# A nanobody against a bacterial GIY-YIG nuclease family protein

The surface covered by this nanobody, on a bacterial protein of the GIY-YIG nuclease family, centred on a β-strand in which nonpolar and charged side chains lay close together, with a helix nearby. None of the binders was made or tested; all structures and outcomes were computed.

Target sequence: MALKSEVILLTHRLKKSENLTKSEQFQTYQLYIKISHDLFLTIGQLGQFCFPAGLYIYTGSAKRSMDKRLTRHLAPNKKLRWHIDYLLNNPCAKIIDIKKYKATECQVNAGTNGRIIVPGFGASDCRAGCGSHLKYCSLQQEC

Starting nanobody: EVQLVESGGGVVQPGGSLRLSCVASRITYSSYRMAWYRQTPGNQRDWLATILLSGWTTYADSVKGRFTVSRDNAKNTVYLQMNSLRPEDTALYYCRDDINDYWGQGTLVTVSS

A model of the two together, with the target as the first chain:
Amino acid sequence: MALKSEVILLTHRLKKSENLTKSEQFQTYQLYIKISHDLFLTIGQLGQFCFPAGLYIYTGSAKRSMDKRLTRHLAPNKKLRWHIDYLLNNPCAKIIDIKKYKATECQVNAGTNGRIIVPGFGASDCRAGCGSHLKYCSLQQEC
Amino acid sequence: EVQLVESGGGVVQPGGSLRLSCVASRITYSSYRMAWYRQTPGNQRDWLATILLSGWTTYADSVKGRFTVSRDNAKNTVYLQMNSLRPEDTALYYCRDDINDYWGQGTLVTVSS
């Protein structure tokens, strides 16, 4: 029962985000990440954070070899390089879908609703003042 | 609580094709992320392909261009279309629900001349 409701909500969200695709060359992606249980994690030098269970949307960019980058995010047992690696290293945090965008990383992230759990996540090079490139919402709520 | 059942394996000549199916045992079940793996005796399972709920796919280099994963969410079924089969594709093929960590029992594919 809960899984069916989660699928319906996530399907609606995924369809909504498809309307954001605009130009000729994809440079930006979003990872839709389900966290199955509340987690307490260290995220590189940002510190330690509690991640409530639910849906997380990570916005990143890749100028070359985007599909190889996305395949790396799905792979287990990666060397920890980026903030997102610290999250995905935990088996309770799993990518459930991916969307690509032609708009810039900051433009896509600014249009993504959700609460900031980890200030500065994925935003070390951001000059747009995004606060975080990881947004949280419950699977039972739209972002 | 959910069982995954692979089918469609068999014996085929090199260059041939097979279509594998992976069916979840419960009709209301939906999996966000499904994958295909294969295994030869004495070796670990090798990842082949992943498909997400929306249909986004990625493939291991060894099968890219020859294998295609697809899904029918209304039937809780994931497919692996295998074309241009080679003797080295002989293996036990598994589907996996990568989110809930369920594995099927496997279906045997034998490619022999």

Residues are numbered sequentially along each chain, not by an antibody scheme. All mutations were in the binder, and residues of the other chain are marked as the target's. Each step modified the best design so far, called the template, and was compared with it.

## Contacts along the target strand

Step 1 made Arg33→Gln in CDR1, where the arginine lay against target Leu74 and hydrogen-bonded to the backbone of target Ile95. With this mutation in the template, predicted binding was greatly weakened. No reliable binding pose emerged. Glutamine can also donate hydrogen bonds, but it is shorter and uncharged, so arginine's reach or charge may have mattered.

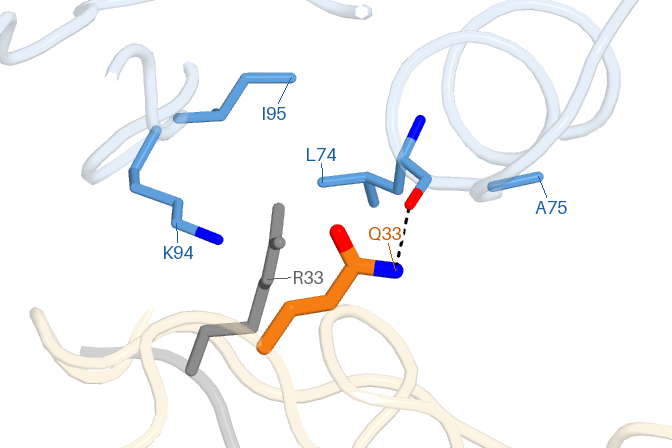
Arg33→Gln near target Leu74 and Ile95, with the old side chain gray, the new one orange and target residues blue. Dashes in these pictures mark polar contacts in a single prediction; the discussion ignores those that don't recur across predictions.

Step 2 made Ile99→Pro in CDR3. The isoleucine touched target Lys94 and Ile96, and its backbone hydrogen-bonded to that lysine. The mutation left a far weaker predicted binder, with no dependable pose. Proline restricts the backbone and may have distorted the loop.

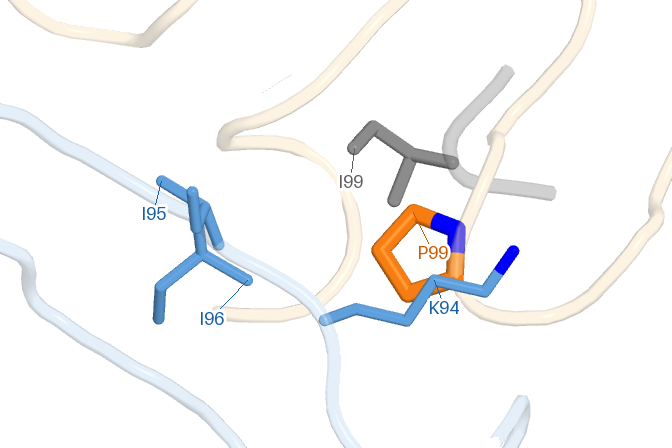
Ile99→Pro beside target Lys94, Ile95 and Ile96.

Step 3 made Leu52→Arg in CDR2, replacing a side chain that rested on target Asp97 and Ile98. The variant was predicted to bind much worse and could not be placed with confidence. Despite the nearby aspartate, a long, charged side chain apparently suited this partly nonpolar site poorly.

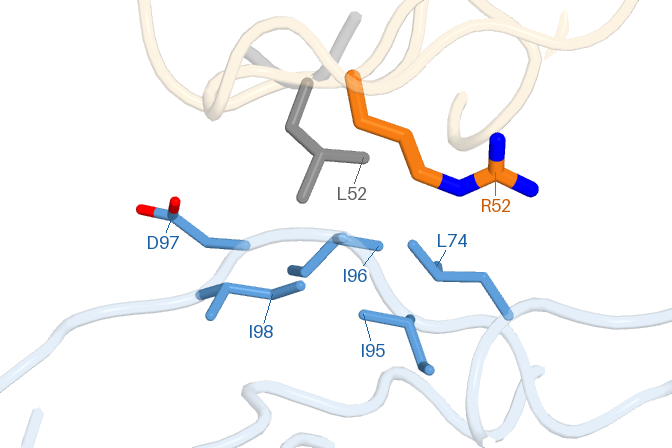
Leu52→Arg with target Leu74 and Ile95 through Ile98.

Step 4 tried Leu52→Gly, removing the side chain from the same two target residues. Predicted affinity was severely compromised, again without a credible pose. Glycine offers nothing to bury and loosens the backbone, and either effect could have been responsible.

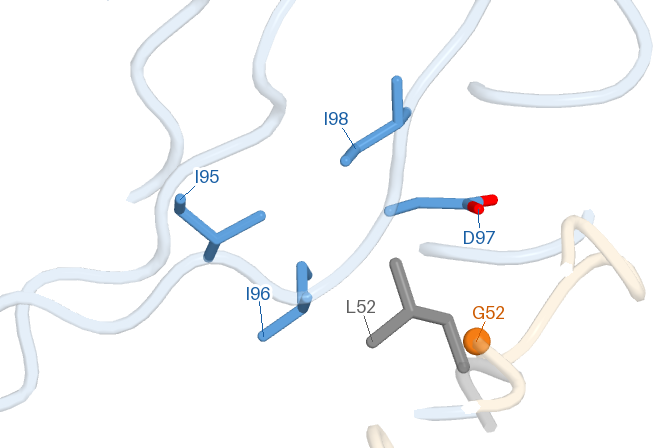
Leu52→Gly over the target strand from Ile95 to Ile98.

Step 5 combined Leu52→Tyr, Leu53→Tyr and Ile99→Val. Leu52 and Ile99 held the contacts just described, while Leu53 only grazed target Val7, Ile96 and Asp97. Affinity appeared far lower in the prediction, and the pose was uncertain. Adjacent tyrosines may have crowded the strand, but no single mutation could be blamed.

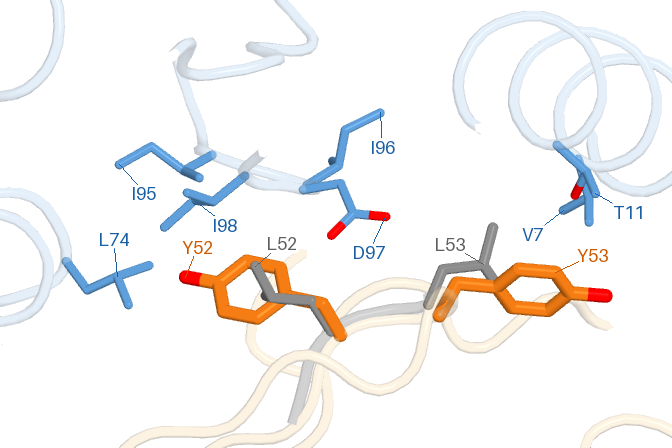
Leu52→Tyr and Leu53→Tyr, laid onto the earlier pose, near target Val7, Leu74 and Ile95 through Ile98.

Step 6 combined Tyr32→Ser, Leu52→Ser and Asp98→Pro. Tyr32 hydrogen-bonded to target Glu6 and touched target Ile96, Leu52 covered the strand, and the backbone of Asp98 bonded to target Lys94. If these mutations were made, binding would be expected to suffer badly. No trustworthy pose was found. Shrinking Leu52 may have sufficed, as with glycine, although the three effects were not separated.

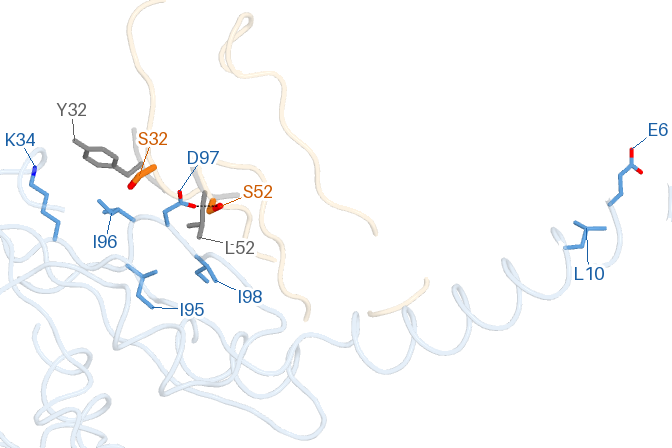
Tyr32→Ser and Leu52→Ser near target Glu6, Lys34 and Ile95 through Ile98.

Step 7 made Ile99→Val alone, shortening the residue that met target Lys94 and Ile96. Predicted binding improved, and the variant became the template. Val99 only brushed target Lys34, Lys94 and Ile96. The backbone bonds from binder positions 98 and 99 to target Lys94 disappeared, as did Arg33's packing on target Leu74 and Thr58's bond to target Thr71. However, Leu53 gained a backbone-to-backbone hydrogen bond with target Ile96 and packed against target Asp97. The smaller residue may have let CDR2 settle closer to the strand.

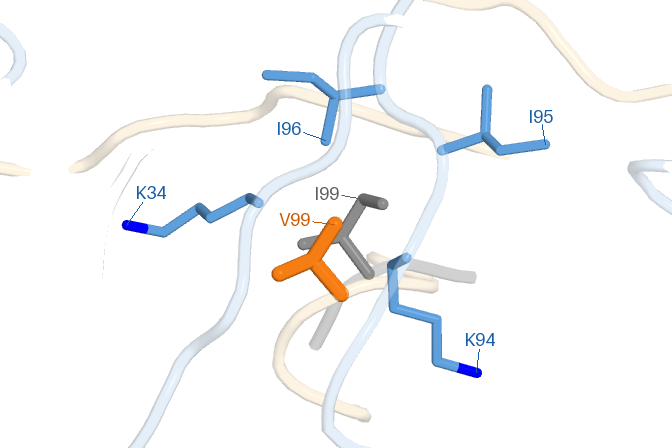
Ile99→Val among target Lys34, Lys94, Ile95 and Ile96.

## CDR1 and CDR2 across the interface

Step 8 made Arg26→Tyr at a CDR1 position with no persistent target contact. This left an about equally good predicted binder, and the template was kept. Tyr26 likewise stayed clear of the target, which probably explained the indifference, although Tyr32 picked up a contact with target Val7.

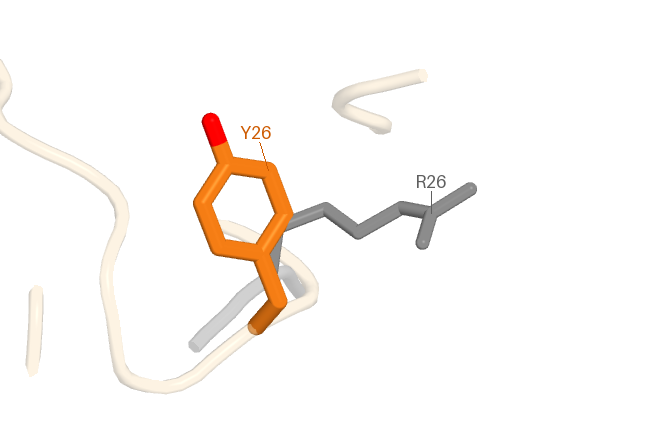
Arg26→Tyr, with the old binder laid onto the new pose and no target residue close enough to draw.

Step 9 combined Thr28→Val, Tyr32→Phe and Leu52→Asn. Thr28 grazed target Lys4, and Leu52 covered target Ile96 through Ile98. Tyr32 bonded to target Glu6 and by now also lay against target Leu10, Lys34 and Ile96. The variant was predicted to bind far worse and had no reliable pose. A polar residue at position 52 was a plausible cause, though it was not isolated.

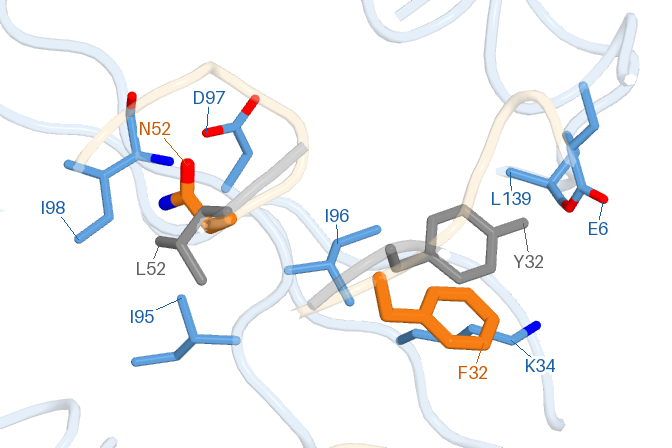
Tyr32→Phe and Leu52→Asn, laid onto the earlier pose, near target Glu6, Lys34 and Ile95 through Ile98.

Step 10 combined Thr28→Leu, Ser30→Gly and Leu53→Val. The first two residues lightly touched target Lys4 and Val7, respectively, while Leu53 packed against target Leu10 and Asp97 and made its backbone bond. Predicted affinity was heavily compromised. Leu28 and Gly30 made no lasting contact, Val53 merely skimmed target Ile96, and Ser54 lost a backbone bond to target Asp97. Thr58 regained its bond to target Thr71, but this apparently did not offset a looser hold on the strand.

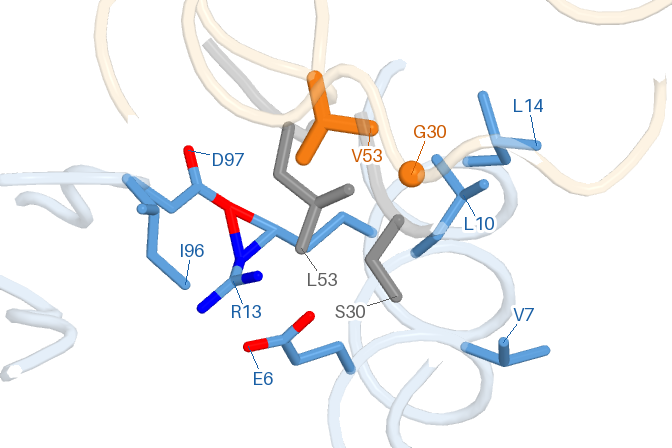
Leu53→Val and Ser30→Gly near target Val7, Leu10, Ile96 and Asp97.

Step 11 made Leu52→Phe where the leucine covered target Ile96 through Ile98. Computed affinity seemed about the same, so the template stood. The pose shifted, the ring reached target Leu74 and Ile95 as well, and Trp56 bonded to target Asp67, but Leu53 lost its backbone bond. Gains and losses may have cancelled. Unlike arginine or glycine, phenylalanine preserved a substantial nonpolar surface here.

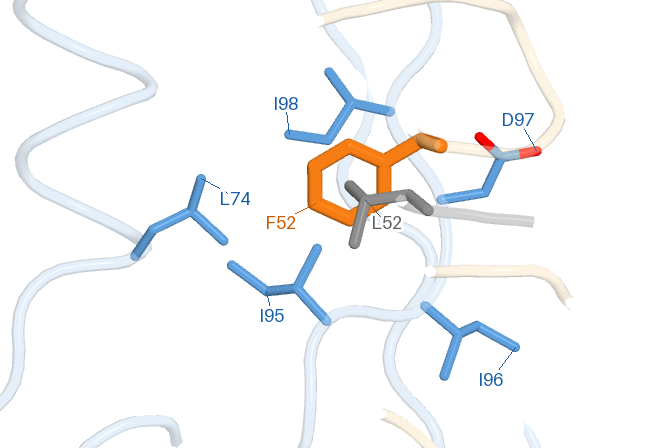
Leu52→Phe against target Leu74 and Ile95 through Ile98.

## The flank around target Ile96

Step 12 made Tyr32→Ser alone, removing the ring that touched target Glu6, Leu10, Lys34 and Ile96. Binding would probably be little affected, according to the prediction, and the mutation was not retained. In a shifted pose, Ser32 touched only target Ile96, suggesting that the ring and its hydrogen bond were dispensable.

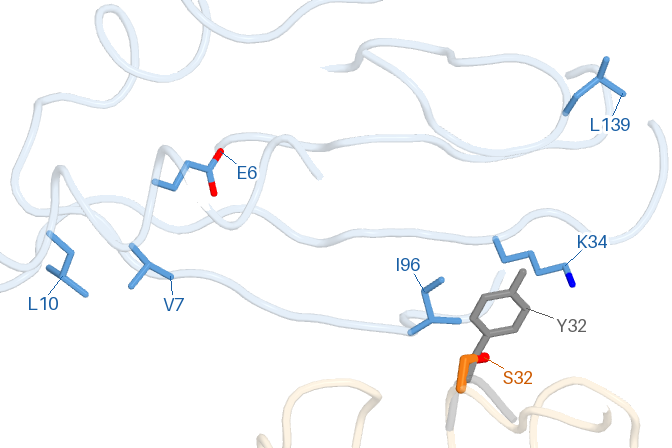
Tyr32→Ser near target Glu6, Leu10, Lys34 and Ile96.

Step 13 put an acid among the same neighbours with Tyr32→Glu. Predicted binding was essentially unchanged, and so was the template. Glu32 formed a salt bridge with target Lys34 and touched target Leu10 and Ile96, while new contacts appeared near the target's N-terminus. The cost of stripping water from the charges may have consumed the benefit of pairing them.

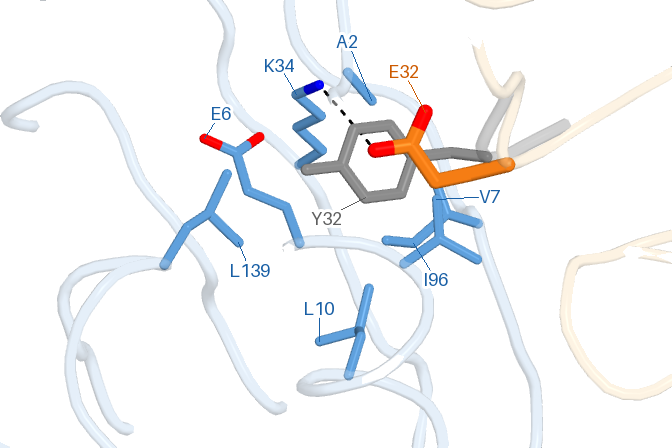
Tyr32→Glu near target Glu6, Leu10, Lys34 and Ile96.

Step 14 made Leu53→His. The leucine lay against target Leu10 and Asp97 and shared a backbone bond with target Ile96. The mutation left a weaker predicted binder. The pose moved and His53 made only glancing contact with target Asp97, although Thr58 and Asp98 recovered their earlier hydrogen bonds. In this template, leucine probably helped to seat CDR2.

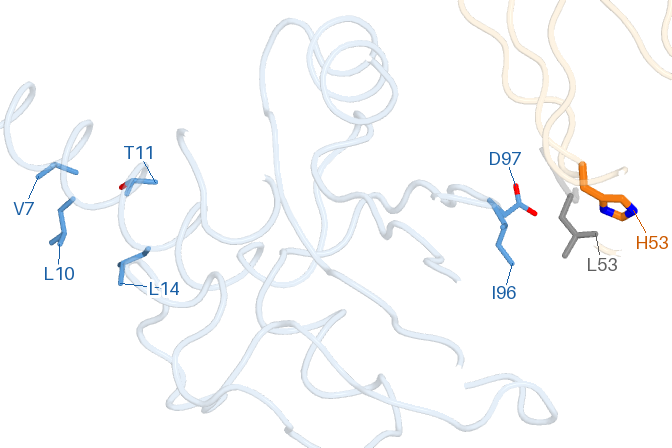
Leu53→His near target Leu10, Ile96 and Asp97.

Step 15 combined Tyr32→Ile, Leu53→Val and Ser54→His. Tyr32 and Leu53 held their usual contacts, while Ser54 touched target Leu14 and bonded to target Asp97 through both backbone and side chain. The variant was predicted to bind much worse. In a shifted pose, Ile32 touched target Ile96, Val53 lost contact and His54 kept a bond to target Asp97. Arg33 approached the like-charged target Lys94. A disturbed CDR2 was a possible cause, but the mutations could not be disentangled.

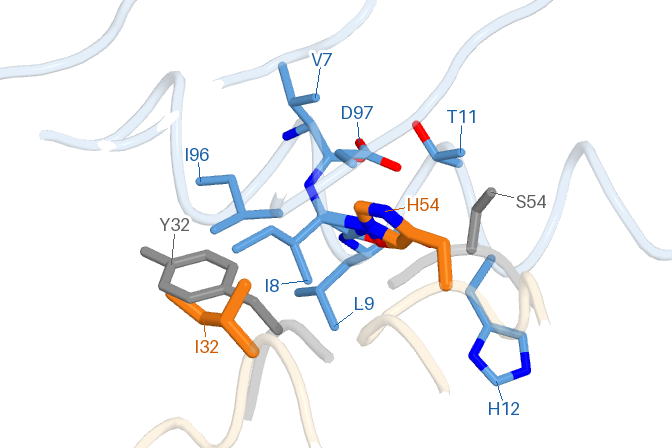
Ser54→His and Tyr32→Ile near target Val7, Thr11, Ile96 and Asp97.

Step 16 made Tyr32→Leu, again replacing the ring that spanned target Glu6, Leu10, Lys34 and Ile96. Predicted affinity improved, and this became the template. Leu32 packed against target Lys34 and Ile96 without bonding to target Glu6, and Leu52 extended its contact to target Ile95. A compact aliphatic side chain may have fitted this patch more snugly than tyrosine, serine or glutamate.

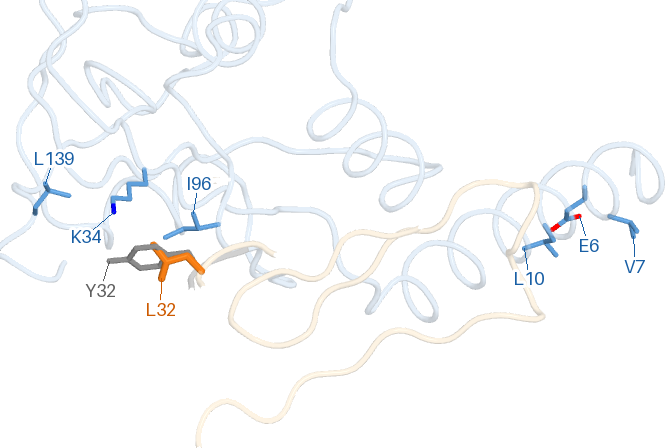
Tyr32→Leu near target Glu6, Lys34 and Ile96.

## CDR2 beside target Asp97 and Ile98

Step 17 combined Leu53→Arg, Trp56→Ile and Thr58→Gly. Leu53 bonded to the backbone of target Ile96 and touched target Asp97, Trp56 lay across target Leu70, Leu74 and Ile98, and Thr58 grazed target Thr71 and Leu74. Affinity appeared higher in the prediction, and all three mutations entered the template.

Arg53 made no steady contact, Ile56 touched only target Ile98, and Gly58 still grazed the helix. The pose shifted: Arg33 bonded to the backbone of target Leu74 and packed against target Lys94, while framework Trp47 met target Ala75. Leu32 lost target Lys34, and Ser54 lost its backbone bond. Smaller residues at positions 56 and 58 may have allowed a closer approach to the helix, but no mutation could be credited individually.

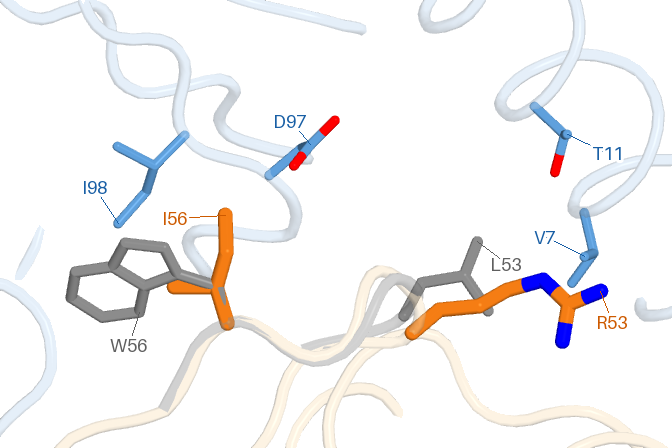
Trp56→Ile and Leu53→Arg near target Val7, Thr11, Asp97 and Ile98, with the old binder laid onto the new pose.

Step 18 made Ser54→Tyr, replacing the serine that hydrogen-bonded to target Asp97. If this mutation were made, binding would be expected to weaken, so the template was kept. Tyr54 lay against target Leu14 instead, and Leu52 lost contact with target Ile98. The bulky ring probably could not present its hydroxyl to the aspartate.

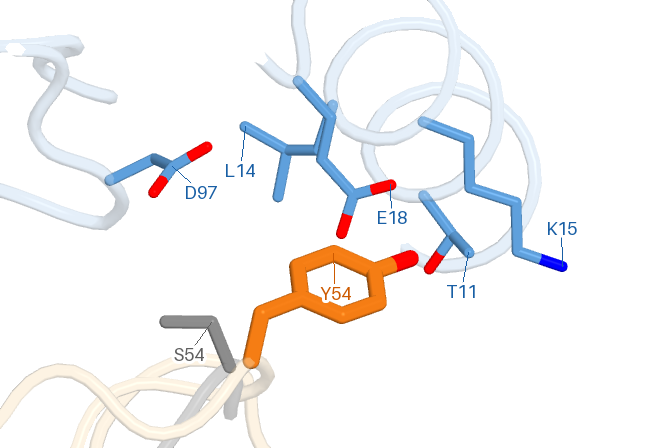
Ser54→Tyr near target Thr11, Leu14 and Asp97.

## What the target surface favors

The best design came from step 17 and carried Tyr32→Leu, Leu53→Arg, Trp56→Ile, Thr58→Gly and Ile99→Val. Its modelled interface was confident, and its predicted binding was far better than at the start.

Final nanobody: EVQLVESGGGVVQPGGSLRLSCVASRITYSSLRMAWYRQTPGNQRDWLATILRSGITGYADSVKGRFTVSRDNAKNTVYLQMNSLRPEDTALYYCRDDVNDYWGQGTLVTVSS

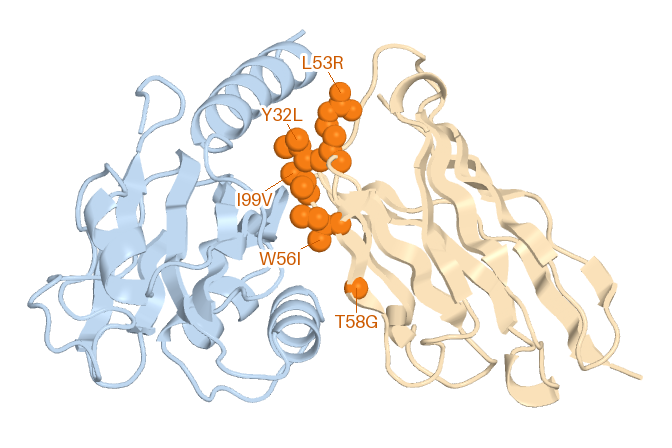
The final complex, with the target pale blue, the binder pale orange and side chains differing from the start as orange spheres.

The predictions favored nonpolar cover for the target strand, secured by a few hydrogen bonds. Binder position 52 carried the centre, spanning target Leu74 and Ile95 through Ile98, and called for leucine or, in an earlier template, phenylalanine. Arg33 reached the backbone of target Leu74 and Ile95, and the small Ser54 bonded to target Asp97. Around them, leucine was preferred at position 32 against target Ile96, and valine at position 99 against target Lys34. Ile56 covered target Ile98, and Trp47 rested on target Ala75 and Pro76. Binder Arg96 remained near target Lys94, a possible repulsion that was never tested.

The predictions argued against arginine or glycine at position 52, glutamine at 33, proline at 99 and tyrosine at 54. Position 53 depended on context: histidine alone was unfavorable, whereas arginine was accepted alongside smaller residues at 56 and 58. An added salt bridge or a wider contact did not by itself improve predicted binding, and the favored designs often gave up individual contacts, apparently for a better overall fit.